User: The target is 2-amino-4-hydroxy-6-hydroxymethyldihydropteridine pyrophosphokinase from Posidoniimonas.

Target sequence: MPQCLLALGANLGDALSTLMQSAKAIGVLPGVRLQRVSRLIESAPVGGPADQPRFTNGAATIETELPPHELLHALHEVEQRFGRQRRDRWEARTLDIDLLLYGDRASSENGVQTPHPRMTFRPFVMIPAAEIAGETTHPLLGRPLGELDQLRAAGANKLAVLGGPSWLVELARGCVGANGPEVVTNFDPDALPPRLSVINDNPAPLIGAGPTLWTPEDAPHDALRQDLTAAIQCVWPGLG

Starting minibinder: MQSELYRFAFETLLSQAEALDSSSYPEFKEEAEKILEELADEAITEEEIDEASERFYALLDAFLAENR

Advisor: Every structure and every shift in binding described here is predicted, not measured.

User: What does arginine in place of the binder's Leu64 do?

Advisor: Leu64, in helix 3, grazes target Arg33. The change is predicted to weaken binding. The arginine hydrogen-bonds to target Gln35 and the Leu34 backbone, but repulsion from nearby Arg33 probably outweighs that.

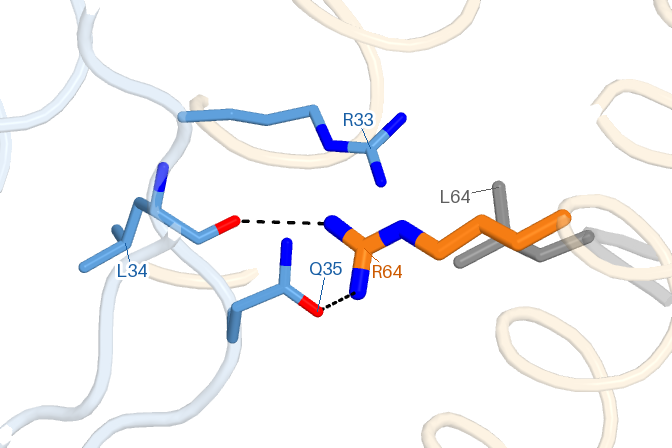
Arginine (orange) in place of Leu64 (gray), with target Arg33, Leu34 and Gln35 (blue). Throughout, dashed lines are the polar contacts of just the one model drawn; some don't hold up in repeat predictions, and the text doesn't count them.

User: And glutamate in place of Gln16?

Advisor: Gln16, in helix 1, rests against target Arg33 and Leu34 and hydrogen-bonds to the latter's backbone. This mutant is a far poorer predicted binder. It has no reliable placement on the target, so contacts cannot explain why, though glutamate lacks the amide donor that bond may need.

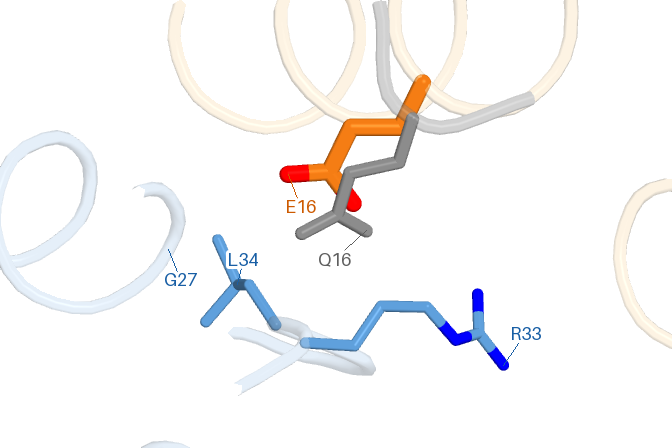
Glutamate in place of Gln16, with target Gly27, Arg33 and Leu34.

User: Glutamate in place of Asp61?

Advisor: Asp61, in helix 3, forms a salt bridge with target Arg36. Predicted binding stays about the same. Glu61 holds no lasting contact and binder Tyr6 loses its bond to the target's Arg39 backbone, but binder Glu54 now pairs with Arg36, perhaps compensating.

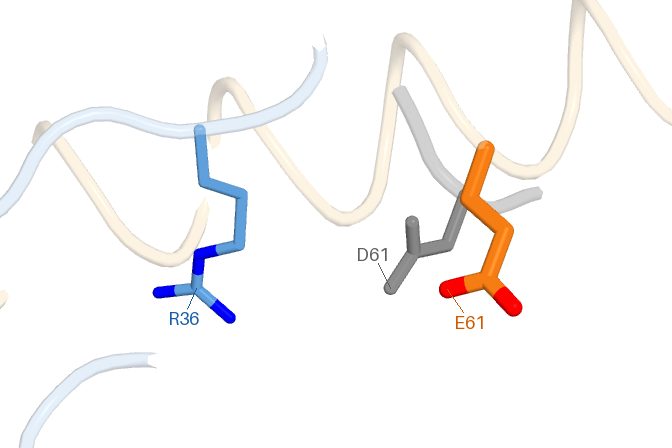
Glutamate in place of Asp61, with target Arg36.

User: What about isoleucine in place of Gln16?

Advisor: This removes the amide bonded to target Leu34, and the modelled interaction gets weaker. The binder sits differently, with Ile16 against target Leu16, Met20 and Leu40. Both replacements suggest that glutamine helps hold the binder in position.

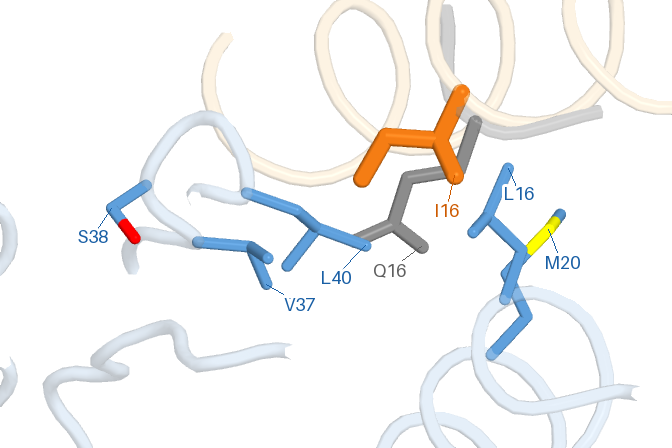
Isoleucine in place of Gln16, with the old binder overlaid on the new pose, near target Leu16, Met20 and Leu40.

User: Valine in place of Phe8, together with glutamate in place of Leu64?

Advisor: Phe8, in helix 1, lies against target Met20, Gln21 and Lys24, while Leu64 brushes target Arg33. The pair is predicted to strengthen binding, and this mutant becomes the template for further changes. Val8 keeps only the Met20 contact, and Glu64 still just brushes Arg33. A better fit at position 8 or a complementary charge at 64 could be responsible, but neither is isolated.

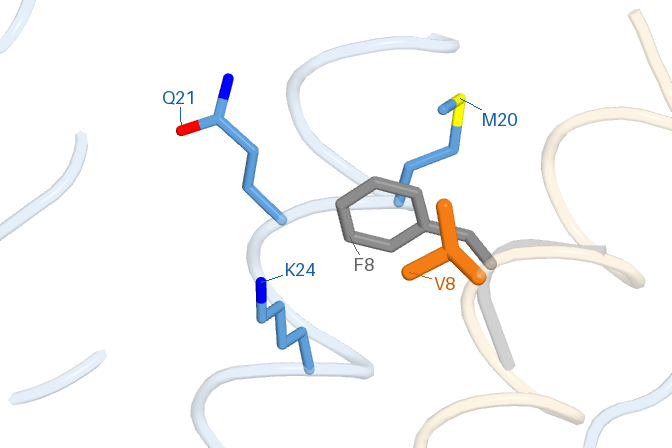
Valine in place of Phe8, with target Met20, Gln21 and Lys24.

User: On that template, arginine in place of Glu64?

Advisor: Glu64 lightly touches target Arg33. The modelled interaction gets much weaker. Arg64 hydrogen-bonds to target Gln35 but again puts a positive charge beside Arg33, the likely penalty.

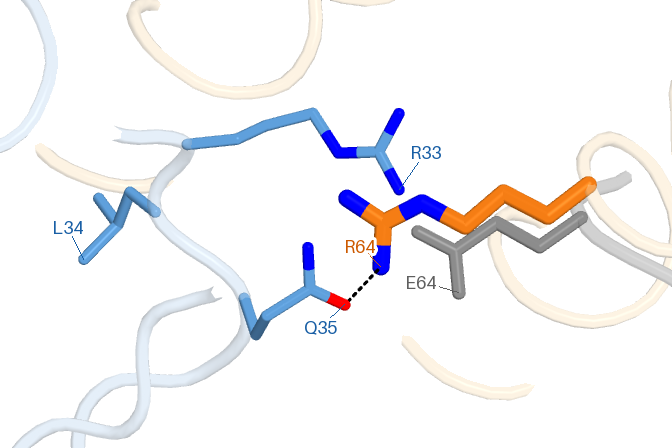
Arginine in place of Glu64, with target Arg33, Leu34 and Gln35.

User: And glutamine in place of Glu64?

Advisor: Neutralizing the side chain beside target Arg33 leaves predicted binding essentially unchanged, and Glu64 stays. Gln64 makes no persistent contact. Avoiding a positive charge here seems to matter more than supplying a negative one.

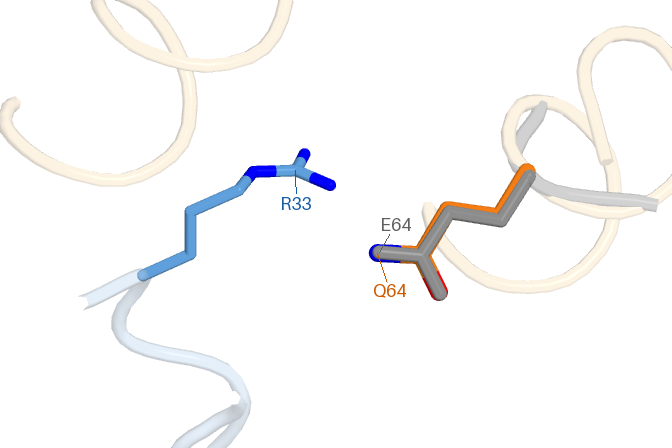
Glutamine in place of Glu64, with target Arg33.

User: Aspartate in place of Val8?

Advisor: Val8 sits against target Met20. The mutant is a poorer predicted binder. Aspartate also reaches Met20, but a carboxylate probably gives up water for little return against that nonpolar side chain.

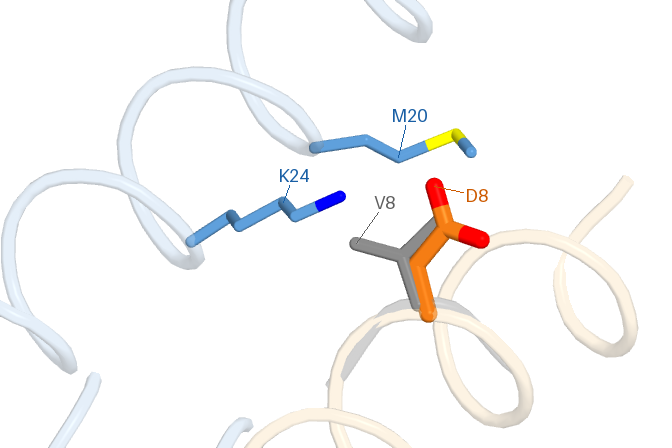
Aspartate in place of Val8, with target Met20 and Lys24.

User: What does asparagine in place of Asp50 do?

Advisor: Asp50, in helix 3, lies against target Arg39 in a salt bridge. The modelled interaction holds about level. Asn50 only skims Arg39, so this bridge appears dispensable, though the template keeps aspartate.

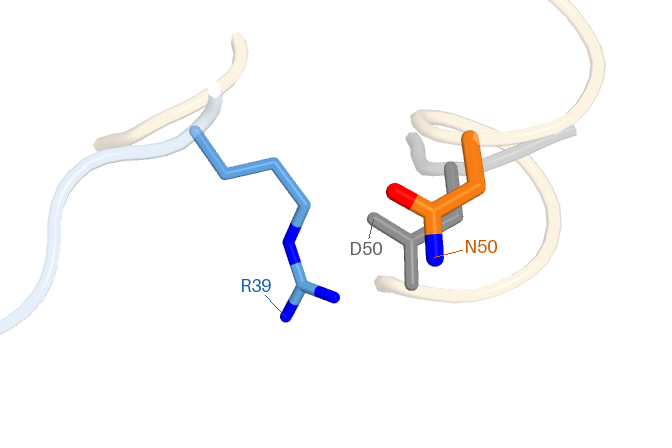
Asparagine in place of Asp50, with target Arg39.

User: Alanine in place of Glu4?

Advisor: Glu4, in helix 1, contacts target Met20. Predicted binding hardly moves, and Glu4 stays. Alanine makes the same contact, suggesting the carboxylate adds little.

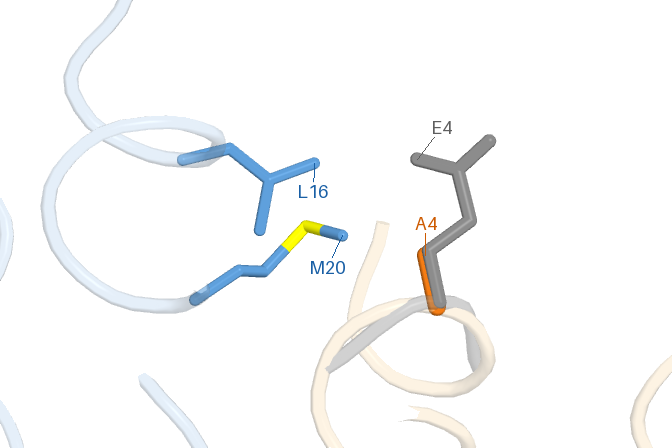
Alanine in place of Glu4, with target Leu16 and Met20.

User: Glycine in place of Met1?

Advisor: Met1, just ahead of helix 1, leans on target Leu16. The mutant is a better predicted binder and becomes the template. Gly1 scarcely reaches Leu16, but binder Gln2 gains a hydrogen bond to the target's Ser38 backbone. Removing bulk may let this neighbour settle in.

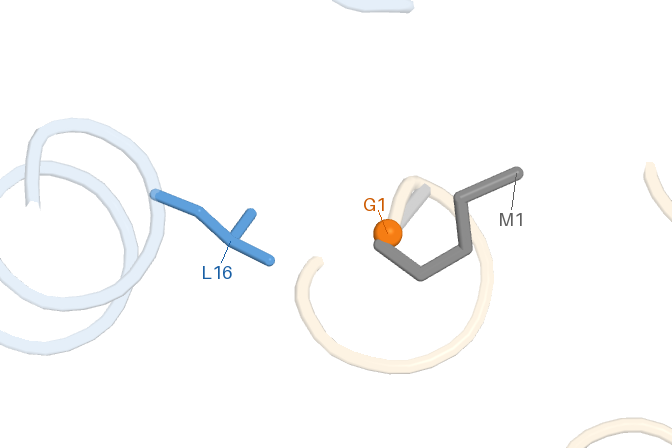
Glycine in place of Met1, with target Leu16.

User: And valine in place of Thr12?

Advisor: Thr12, in helix 1, meets target Gly27 and Leu34. The modelled interaction gets stronger, so valine is carried forward. It keeps both contacts and adds target Lys24, while target Val37 gains contact with binder Tyr6 and loses it with binder Leu5. Trading a hydroxyl for a methyl at similar size likely suits this largely nonpolar patch.

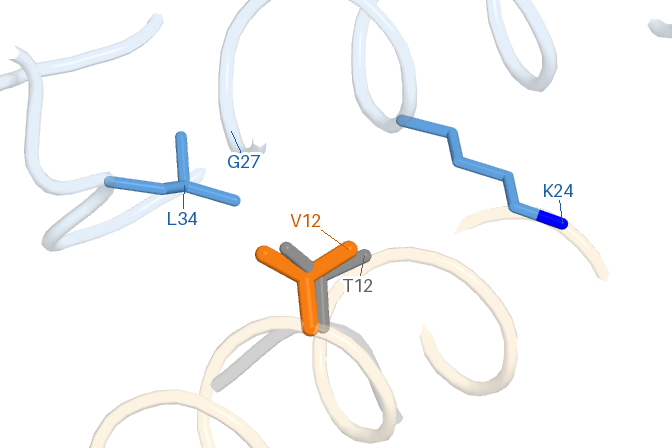
Valine in place of Thr12, with target Lys24, Gly27 and Leu34.

User: Leucine in place of Val12, plus asparagine in place of Asp50?

Advisor: Val12 touches target Lys24, Gly27 and Leu34, and Asp50 pairs with target Arg39. Together the changes are predicted to weaken binding. Leu12 loses Lys24, and Asn50 touches Arg39 without a salt bridge. Binder Val8 and Gln16 also stop nestling against target Met20 and Leu34, respectively. Since asparagine alone is neutral on an earlier template, the likelier cause is leucine's bulk pushing helix 1 away.

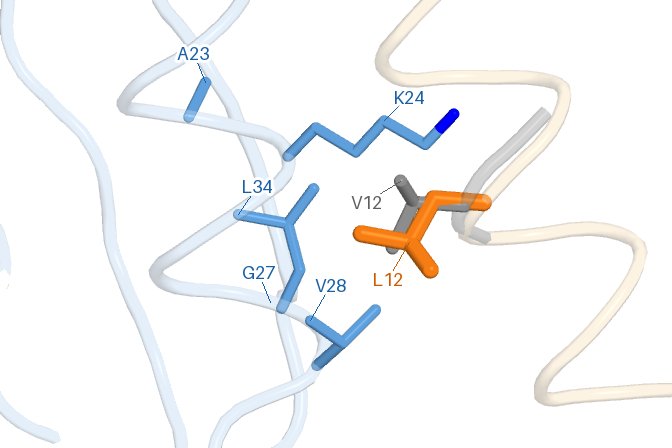
Leucine in place of Val12, with target Lys24, Gly27 and Leu34.

User: Arginine in place of Gln2, with phenylalanine in place of Tyr6?

Advisor: In helix 1, Gln2 hydrogen-bonds to the target backbone at Ser38 and Leu40 and lies along Arg39, while Tyr6 touches target Val37. This is a much poorer predicted binder. Arg2 finds no stable contact, whereas Phe6 meets target Val37, Ser38 and Arg39. Losing glutamine's bonds is a plausible cause, but this mutant cannot separate the two changes.

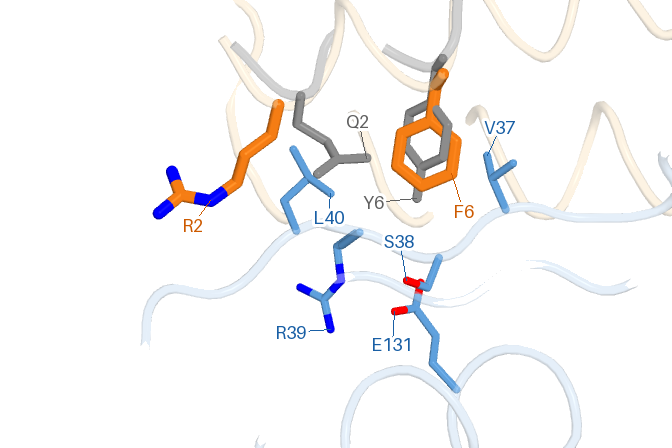
Arginine in place of Gln2 and phenylalanine in place of Tyr6, with target Val37, Ser38, Arg39 and Leu40.

User: Aspartate in place of Ser23?

Advisor: Ser23 lies in a loop without sustained target contact. Predicted binding is much the same, and serine stays. Aspartate makes no lasting contact either, presumably being too far away.

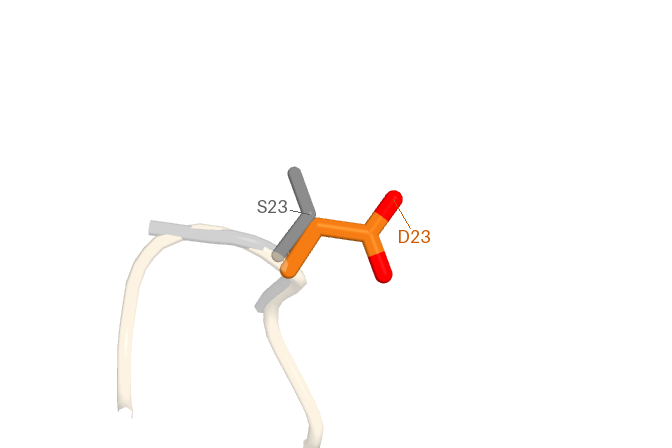
Aspartate in place of Ser23, with no target residue near enough to show.

User: What about arginine in place of Leu60?

Advisor: Leu60, in helix 3, grazes target Gln35. The change is predicted to strengthen binding and joins the template. Arg60 lies along Gln35 and hydrogen-bonds to its backbone. Binder Leu5 regains target Val37, while binder Asp61 loses its bridge to target Arg36. Arginine's reach and donor groups probably turn a marginal contact into a useful one.

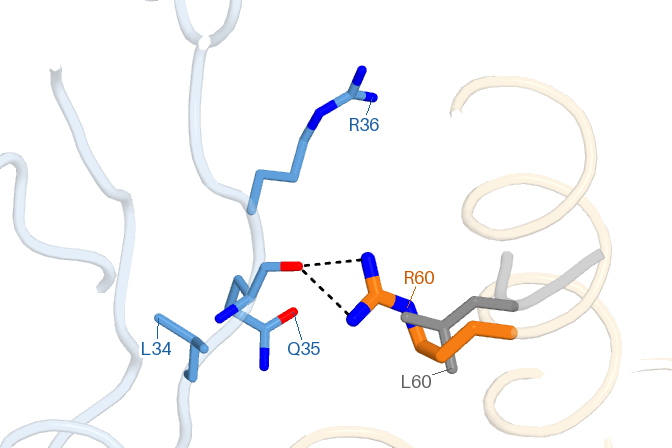
Arginine in place of Leu60, with target Leu34, Gln35 and Arg36.

User: Tyrosine in place of Gln2?

Advisor: Gln2 still bonds to the target backbone at Ser38 and Leu40 and touches Arg39. The modelled interaction gets far weaker. Tyr2 touches and hydrogen-bonds to Arg39, but glutamine's backbone bonds are gone, and binder Asp50 no longer rests against Arg39. Binder Tyr6 gains bonds to target Glu131 and the Arg39 backbone, which apparently cannot make up for the lost amide.

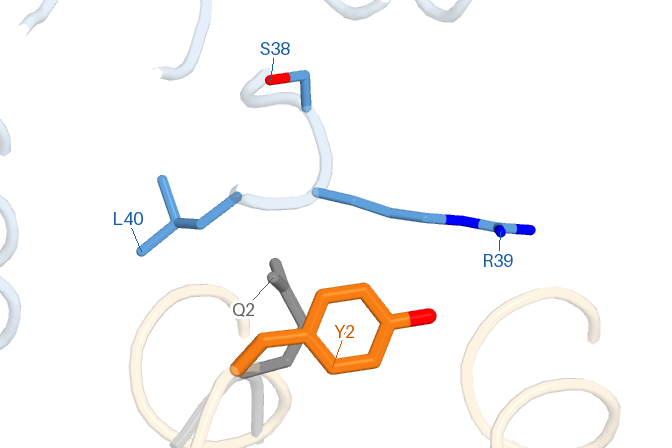
Tyrosine in place of Gln2, with target Ser38, Arg39 and Leu40.

User: Which design is best overall?

Advisor: The template carrying Gly1, Val8, Val12, Arg60 and Glu64. It is a far better predicted binder than the start, with a confidently modelled interface.

Final sequence: GQSELYRVAFEVLLSQAEALDSSSYPEFKEEAEKILEELADEAITEEEIDEASERFYALRDAFEAENR

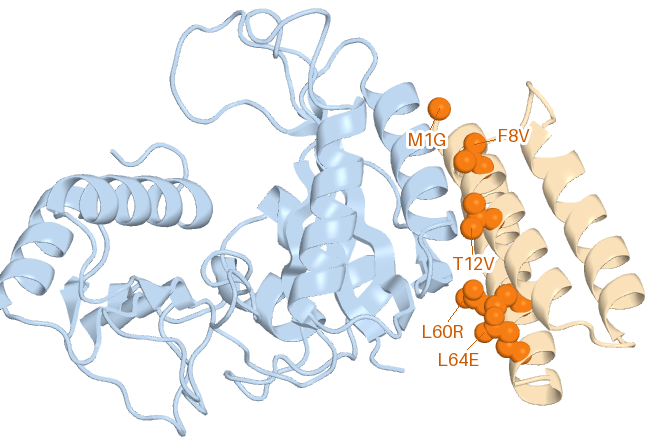
The final complex, with the target pale blue, the binder pale orange and side chains that differ from the start as orange spheres.

User: What does this target want from a binder?

Advisor: The predictions favor side chains that hydrogen-bond to the target's backbone from Leu34 to Leu40. Binder Gln2, Gln16 and Arg60 do this, as does the untested Tyr57.

They also favor compact nonpolar residues on helix 1: Val12 against target Lys24, Gly27 and Leu34, and, less certainly, Val8 against target Met20. Binder Leu5, Ala9 and Leu13 extend that face, though no mutant varies them, and glycine is preferred to methionine at position 1.

On helix 3, Glu46 and Asp50 pair with target Arg39, Glu54 with target Arg36, and Glu64 with target Arg33 in the final model, although the charge at 50 or 64 appears expendable on an earlier template.

The predictions argue against replacing Gln2 or Gln16, and against aspartate at binder position 8, arginine at 64 and probably extra bulk at 12.